Scientist: The target is a LytTR family transcriptional regulator from Paenibacillus piri.

Its sequence: MIILKLRVYNIPTISVSTNELVSINLNDIERFEKEGRYTIASIGDDRFKFHFFDLETIESLFLDEGLWLTDRSNVVNLHKVVQYDKKYGNLYFADSTRPASVAKINFKLVEQELTKIGLAKVI

The starting nanobody, numbered sequentially along its chain: EVQLVESGGGLVQPGGSLRLSCAASGFPFIFFSMSWVRQAPGKGLEWVSYITAGGSIINYADSVKGRFTISRDNSKNTLYLQMNSLRAEDTASYYCARPLYGRGNYDVWGQGTLVTVSS

A model of the two together, with the target as the first chain:
């Protein structure tokens, strides 16, 4: 069960804002993005440095858990998506004001998976 | 139907304690951050506390830090607020609310539960 696995994983990170070591739950993470040599996990507007895997590796580990490389810029936790604008490829989250992008090649596949999950409004 | 139902309010003396509950239904509670928001009689809304779906982030308003504790039981779809060392200024209707499109925005509210702190 996708939901169950993400809820049991906590990962060690460094808070961008405080520079302190913070253990965060994977189910709280909306997206991972690459910034320089770091992978950045986001929970709303809070950002956390994560050193252990690049984006492609994160997807390969958790693809079946709904962590998808929706474009080259981000791995998105699809069950954190509350709205998908399929015309422009924008994914919106409950805790964040900043959308995540979807590459055009992924537009339909992302729509199909979000419809299966049943949480997001597809517009 | 998406619902949030608060309970546990009542009359309590200063220095006393109450535990509020918020029962969620009609949506996958385990994916959503939740907030407590209160409204004192004749006043505007005041944010109280916030907890992420997995509990990675917990925040409190300065006015309640050290006295209130937010928690959740995702297996029971329930949000909690433990309120200790209650003061007269904590008198308010307490609402649980579901954030959407940023933490300051809420698309689902409960009906509220009244907490009265009085001698």
């Amino acid at each position: 069960m996708i939901i169950l696995k993400l809820r049991v994983y906590n990962i060690p990170t460094i808070s961008v804002s405080t520079n302190e070591l913070v253990s965060i739950n994977l189910n709280d993470i909306e997206r991972f993005e690459k910034e320089g040599r770091y992978t950045i996990a986001s929970i709303g507007d809070d950002r956390f440095k994560f050193h252990f895997f690049d984006l492609e590796t994160i997807e390969s580990l958790f693809l079946d858990e709904g962590l998808w490389l929706t474009d080259r810029s981000n791995v998105v936790n699809l069950h954190k998506v509350v709205q998908y604008d399929k015309k422009y490829g924008n994914l919106y989250f409950a805790d964040s004001t900043r959308p995540a992008s979807v590459a055009k090649i992924n537009f339909k596949l992302v729509e199909q998976e979000l419809t299966k999950i049943g949480l997001a409004k597809v517009i | 139907e998406v619902q949030l139902v608060e309970s546990g309010g009542g009359l309590v003396q200063p220095g006393g304690s109450l535990r509020l509950s918020c029962a969620a239904s009609g949506f996958p509670f385990i994916f959503f951050s939740m907030s407590w928001v209160r409204q004192a009689p004749g006043k505007g809304l005041e944010w109280v506390s916030y907890i992420t779906a997995g509990g990675s982030i917990i925040n409190y308003a300065d006015s309640v830090k050290g006295r209130f504790t937010i928690s959740r039981d995702n297996s029971k779809n329930t949000l909690y607020l433990q309120m200790n060392s209650l003061r007269a200024e904590d008198t308010a209707s307490y609402y649980c609310a579901r954030p959407l499109y940023g933490r300051g925005n809420y698309d689902v509210w409960g009906q509220g539960t009244l907490v009265t702190v009085s001698s």

All structures and binding effects here are computed, not measured.

What happens with S33Y+G55M, in the binder's CDR1 and CDR2?

Colleague: Predicted affinity decreases sharply. In the starting design, S33 hydrogen-bonds to target D95, and the G55 backbone to target D28. The mutant has no reliably modelled pose. Added bulk may crowd these bonds, but the two replacements can't be separated here. The starting design remains the running best.

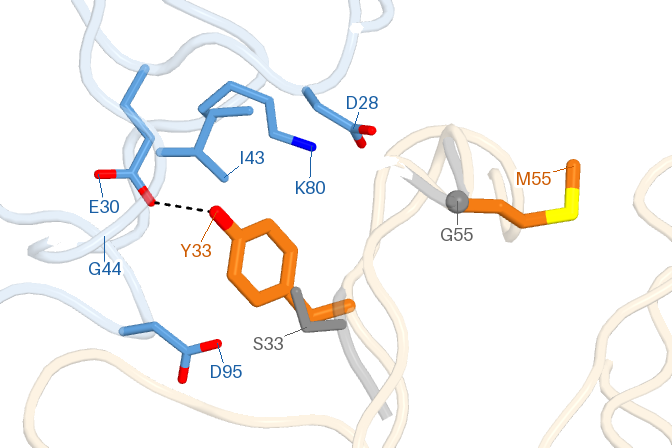
S33Y+G55M near target D28, K80 and D95, with old side chains gray, new ones orange and target residues blue. Throughout, dashed lines are the polar contacts of just the one model drawn; the text goes by what most predictions agree on, which may be fewer bonds.

Scientist: How about F32I+G102M, in CDR1 and CDR3?

Colleague: That brings a large decrease in predicted affinity. Binder F32 rests against target V82 and A94, while binder G102 forms a backbone-to-backbone hydrogen bond with that alanine. The mutant can't be placed with confidence. Either losing the ring or giving glycine a side chain could be responsible.

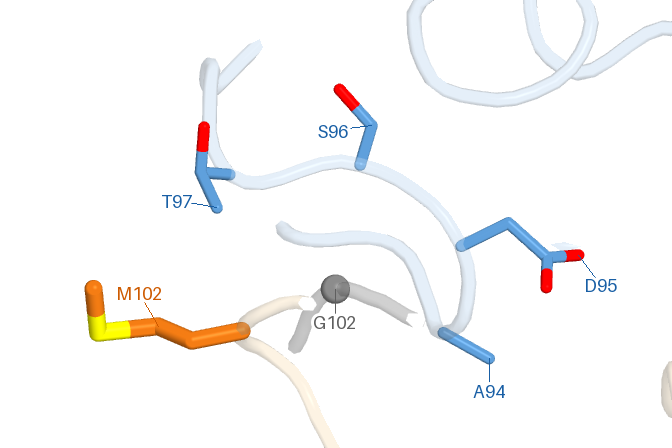
G102M overlaid on the earlier design's pose, beside target A94, D95, S96 and T97.

Scientist: What does Y50R do in CDR2?

Colleague: Predicted affinity stays about the same. The tyrosine hydrogen-bonds to target D95, whereas arginine only grazes target D46. Binder F31 also loses its contact with target L119, and binder R103 its salt bridge to D46. These interactions seem dispensable, but with no gain, Y50 stays.

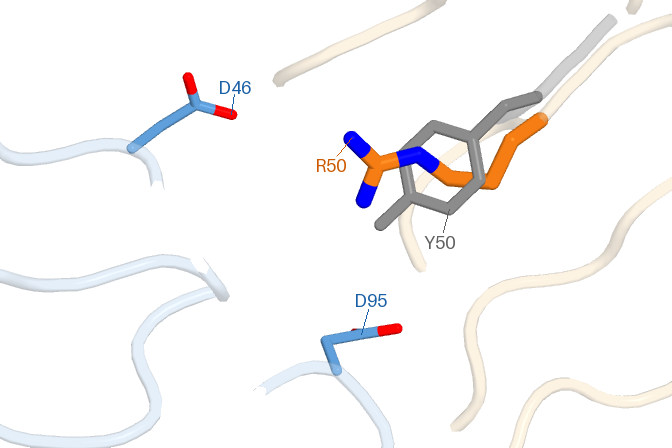
Y50R with target D46 and D95.

Scientist: And S33N+G102V?

Colleague: Predicted affinity decreases steeply. Asparagine loses serine's bond to target D95 and merely brushes target K80. Valine lies against D95 but lacks glycine's backbone bond to target A94. Binder Y50, I57 and L100 also lose contacts with target D95, F48 and V82, respectively. That suggests a wider disturbance of the fit, which can't be assigned to either replacement alone.

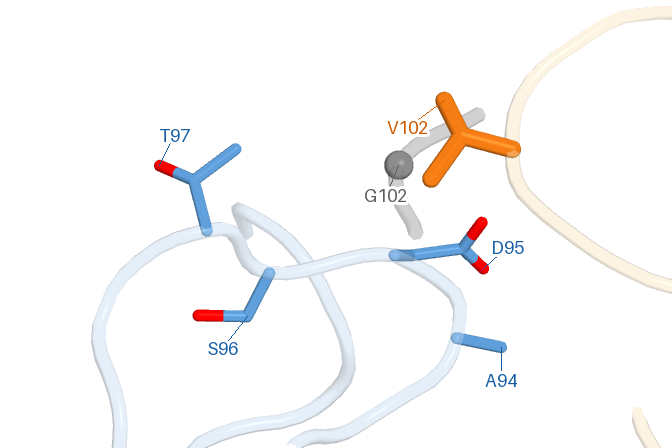
G102V beside target A94, D95, S96 and T97.

Scientist: What comes of S56E, in CDR2?

Colleague: A large decrease in predicted affinity. S56 nestles against target I24 and D28, hydrogen-bonds to the target N25 backbone, and bonds to D28 through both side chain and backbone. No dependable pose emerges with glutamate. It probably fits poorly because it swaps a small hydrogen-bond donor for a longer, negative side chain beside an aspartate.

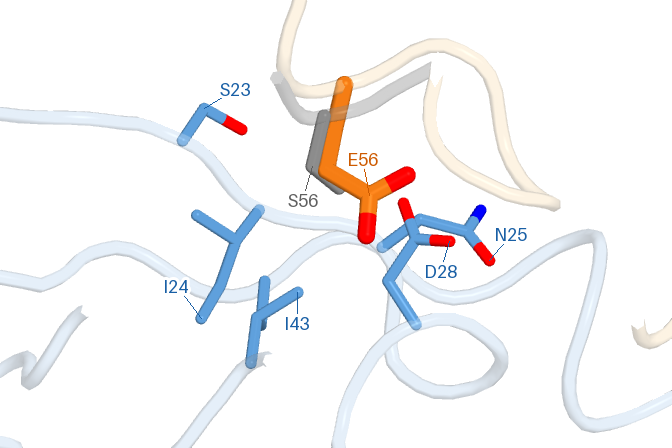
S56E overlaid on the earlier design's pose, near target I24, N25, D28 and I43.

Scientist: How does S33H fare by itself?

Colleague: Predicted affinity decreases greatly. Where serine bonds to target D95, histidine leaves the whole pose uncertain. Changing this position alone is therefore enough to upset the model. Histidine can form hydrogen bonds too, but its ring likely can't match the short reach of a hydroxyl.

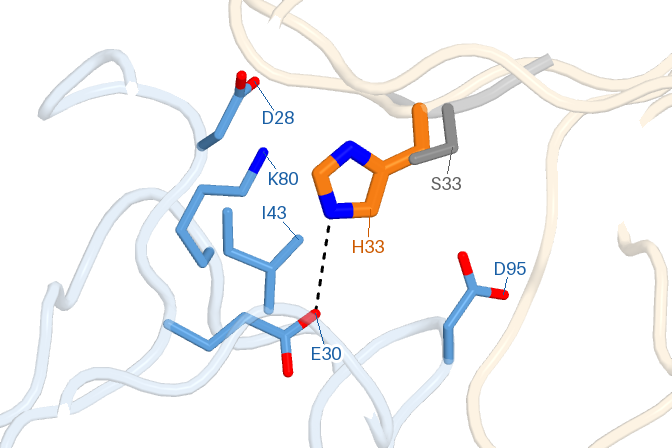
S33H with target D28, K80 and D95.

Scientist: What about A53F, in CDR2?

Colleague: It sharply decreases predicted affinity. A53 bonds to target D28 through its backbone, and the mutant has no trustworthy pose. Phenylalanine has the same backbone, so the likely trouble is that its ring keeps the loop from settling against the target.

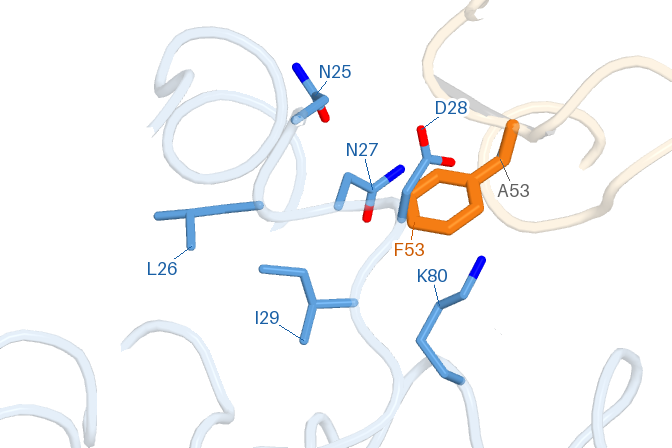
A53F overlaid on the earlier design's pose, near target N25, N27, D28 and K80.

Scientist: And A53K, at the same position?

Colleague: Again, predicted affinity decreases steeply. Lysine might seem a good partner for target D28, which alanine's backbone contacts, yet no convincing complex emerges. With an aromatic and a charged side chain faring alike, size looks like the shared problem.

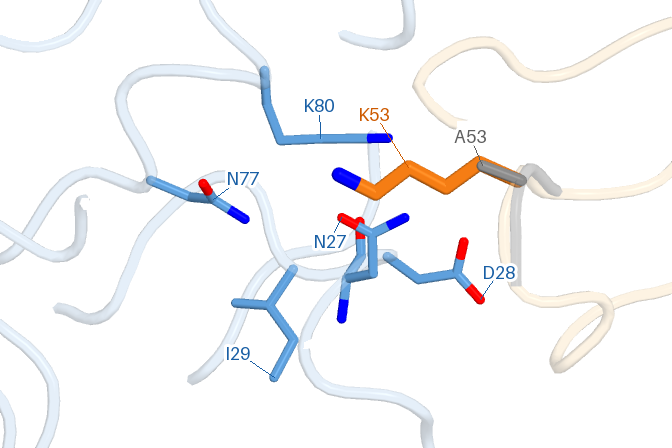
A53K overlaid on the earlier design's pose, near target N27, D28, N77 and K80.

Scientist: What follows from P28K+F31L, both in CDR1?

Colleague: Predicted affinity is essentially unchanged. Lysine leans on target L119 as proline does. Leucine preserves phenylalanine's contacts with target H79 and L119 and its backbone bond to target K80. Aliphatic carbons apparently serve as well as the rings here. Neither replacement is carried forward.

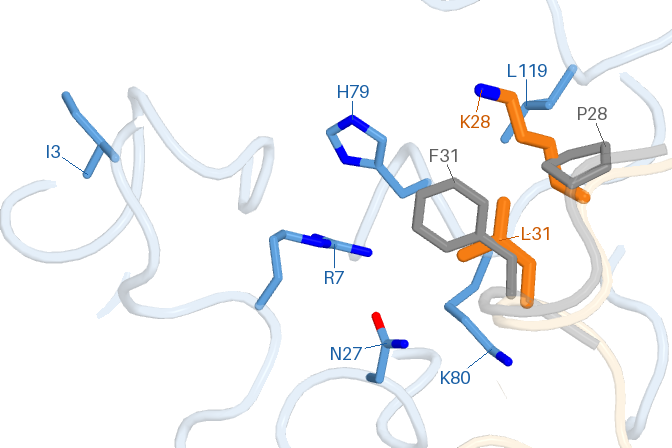
P28K+F31L with target N27, H79, K80 and L119.

Scientist: What is the effect of Y50S?

Colleague: There is no real change in predicted affinity. Serine gives up tyrosine's bond to target D95 and makes no lasting target contact. As with Y50R, binder F31 loses target L119, and binder R103 its salt bridge to target D46. Two very different replacements now suggest that the Y50 bond contributes little. The running best is unchanged.

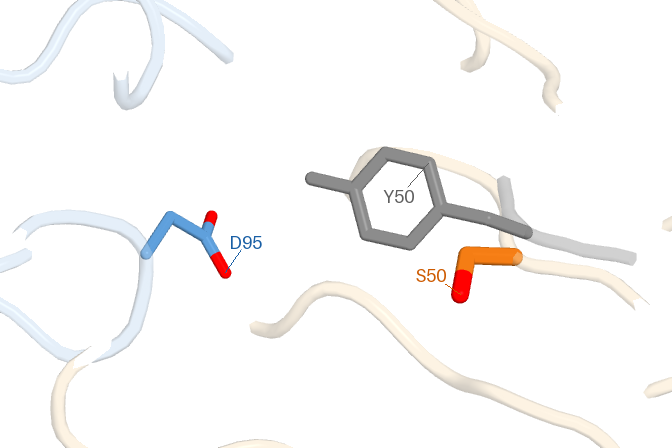
Y50S with target D95.

Scientist: How does S33D turn out?

Colleague: Predicted affinity decreases by a wide margin. Serine's hydroxyl can donate a hydrogen bond to target D95, whereas aspartate would face it with a like charge, and the mutant has no reliable pose. Repulsion may contribute, but the histidine result suggests that serine's size and geometry matter too.

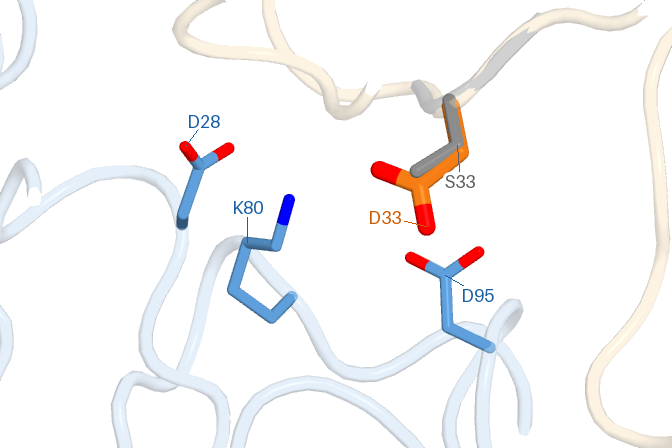
S33D overlaid on the earlier design's pose, near target D28, K80 and D95.

Scientist: What about F31W+S56T?

Colleague: Predicted affinity holds roughly level. Tryptophan keeps the contact with target H79 and the backbone bond to target K80, while trading target L119 for N27. Threonine retains all of serine's interactions and also touches target I43. Elsewhere, binder I57 loses target F48, and the binder's R103 salt bridge goes. Unlike glutamate, threonine preserves a hydroxyl on a short side chain, which may be why it is tolerated. The starting design is still the running best.

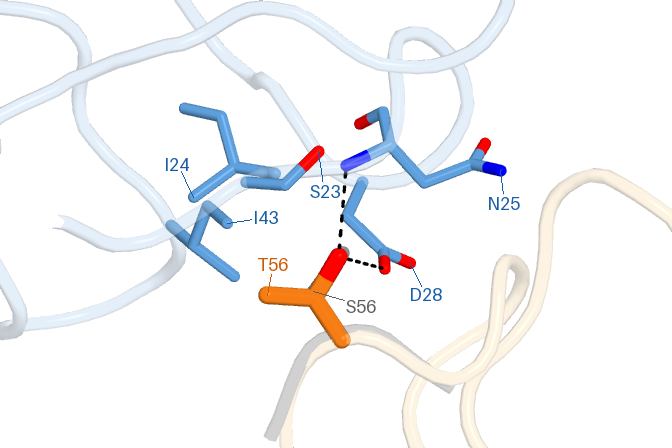
S56T among target I24, N25, D28 and I43.

Scientist: What does L100I do in CDR3?

Colleague: Predicted affinity increases. Leucine touches target V82 and A94, while isoleucine touches only V82, and binder F31 loses target L119. However, the neighbouring binder residue Y101 gains a backbone-to-backbone hydrogen bond with target F93. Isoleucine branches close to the backbone and favors extended conformations, so it may help align CDR3 with this target loop. The L100I mutant becomes the running best.

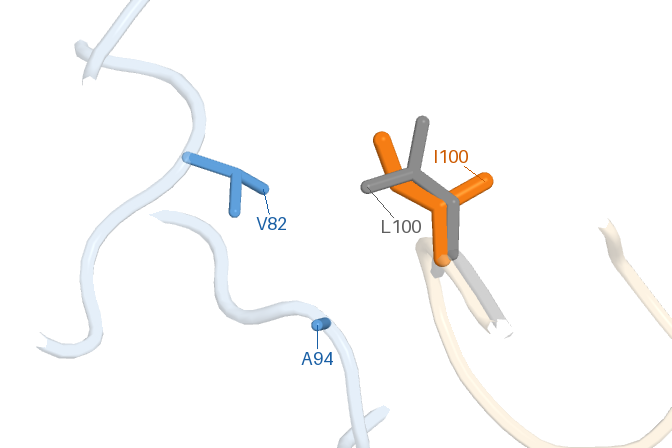
L100I beside target V82 and A94.

Scientist: On that background, how does F31R do?

Colleague: It leaves predicted affinity about where it is. In the running best, F31 sits against target N27 and H79. Arginine hydrogen-bonds to both, lies against target L6 and H79, and keeps the backbone bond to target K80. Binder I100 also picks up target A94. The new polar bonds may only repay the cost of displacing water. F31 stays.

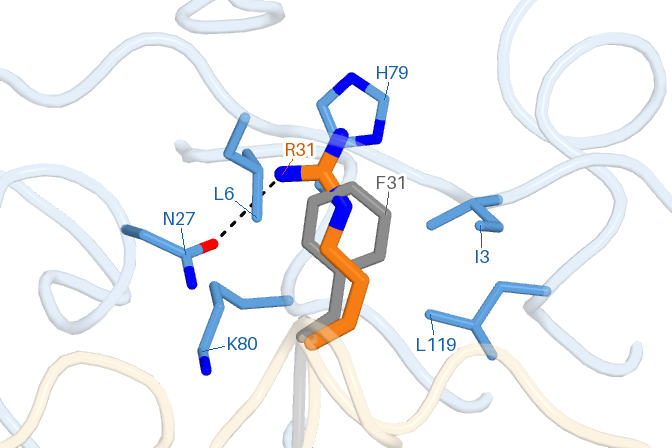
F31R with target L6, N27, H79 and K80.

Scientist: And G55E+Y101F, in CDR2 and CDR3?

Colleague: The pair increases predicted affinity. Glutamate keeps glycine's backbone bond to target D28. Phenylalanine loses tyrosine's hydrogen bond to target Q83, but still lies against target V82, Q83 and Y92 and pairs its backbone with target F93 and A94. The hydroxyl thus seems unnecessary, and binder position 55 can accept a long side chain. The contacts don't explain the gain, and neither replacement can be credited alone. Both join L100I in the running best.

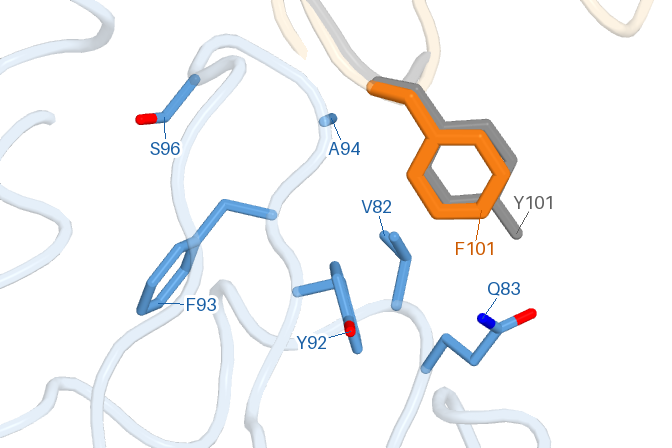
Y101F among target V82, Q83, Y92, F93 and A94.

Scientist: What happens with F32M, in CDR1?

Colleague: There is an increase in predicted affinity. In the running best, F32 contacts target V82, A94 and L119. Methionine keeps V82 and L119 but not A94, and binder I30 loses a backbone bond to target N27. A flexible nonpolar chain may fit this hydrophobic patch more comfortably than a rigid ring, though the contacts alone don't account for the gain. F32M is carried forward.

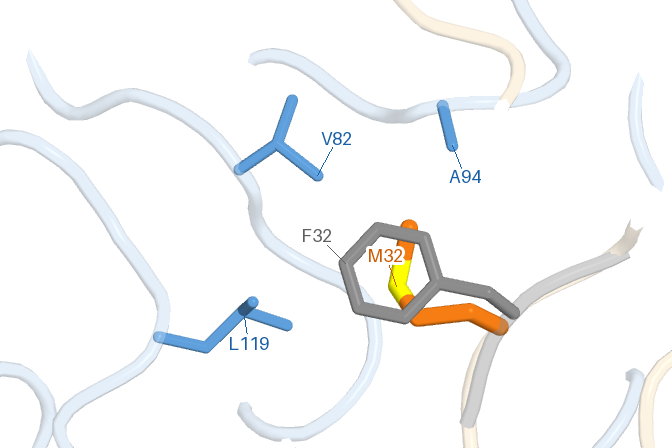
F32M with target V82, A94 and L119.

Scientist: How about P99A, in CDR3?

Colleague: Predicted affinity decreases sharply. Proline only skims target A94 and D95, and alanine skims just A94. Farther off, binder M32 loses its packing against target V82, and binder T52 against target D28. Proline's rigid ring probably supports the shape of the binding loops despite its slight direct contact. P99 stays.

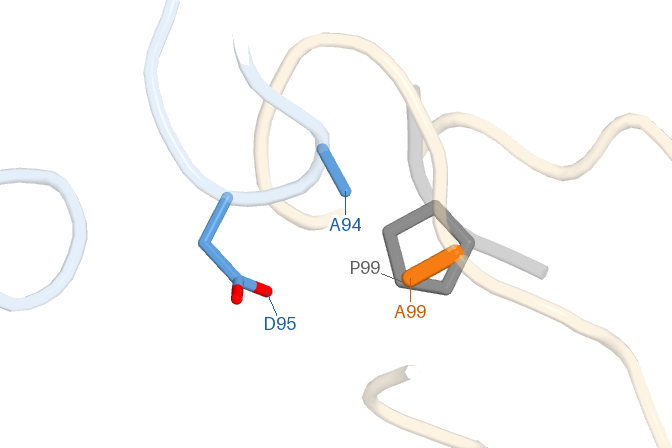
P99A near target A94 and D95.

Scientist: What does A53W do?

Colleague: It causes a large decrease in predicted affinity. Tryptophan keeps alanine's backbone bond to target D28 and adds contact with target N27, but binder M32 loses target V82. The big ring may push the binder out of its close fit, consistent with phenylalanine and lysine at this position. A53 stays.

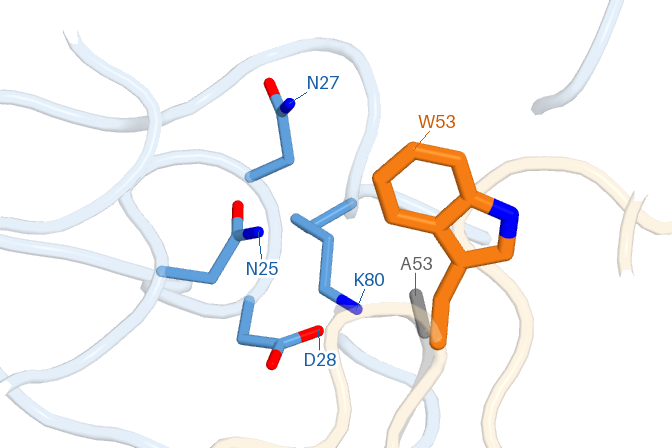
A53W with target N25, N27, D28 and K80.

Scientist: Which design is best overall?

Colleague: The one carrying F32M+G55E+L100I+Y101F, whose predicted affinity is far higher than the starting design's and whose interface is modelled with confidence.

Its sequence: EVQLVESGGGLVQPGGSLRLSCAASGFPFIFMSMSWVRQAPGKGLEWVSYITAGESIINYADSVKGRFTISRDNSKNTLYLQMNSLRAEDTASYYCARPIFGRGNYDVWGQGTLVTVSS

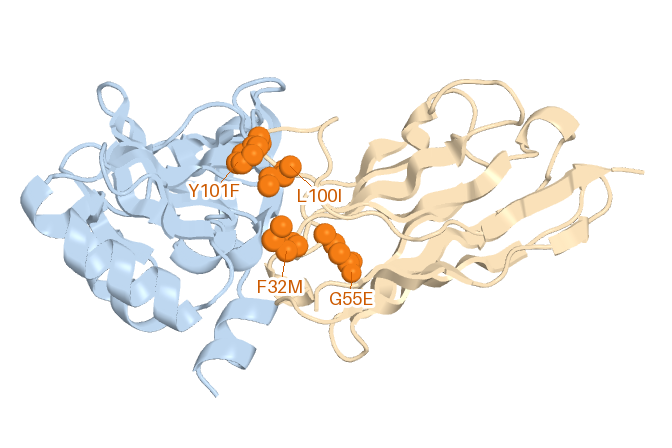
The whole final complex, with the target pale blue, the binder pale orange and side chains that differ from the start as orange spheres.

Scientist: So what does this target want from a binder?

Colleague: The predictions favor a close fit around two target aspartates. D28 takes hydrogen bonds from binder residues 52 to 56, largely through their backbone. That arrangement favors a small alanine at 53 and a short hydroxyl side chain at 56, either serine or apparently threonine, while 55 accepts glutamate. Target D95 is best met by serine at binder position 33.

Around target V82, the predictions favor nonpolar side chains of the proper shape: methionine at binder position 32, isoleucine at 100 and a ring at 101, where phenylalanine suffices. The backbone of binder residues 101 and 102 pairs with target F93, A94 and S96, probably supported by binder P99. Keeping G102 is prudent, although its replacements appear only in double mutants. Binder positions 31 and 50 are permissive, and 28 seems so too.

For predicted affinity, avoid bulk at binder position 53, larger or acidic side chains at 33, glutamate at 56 and loss of the proline at 99.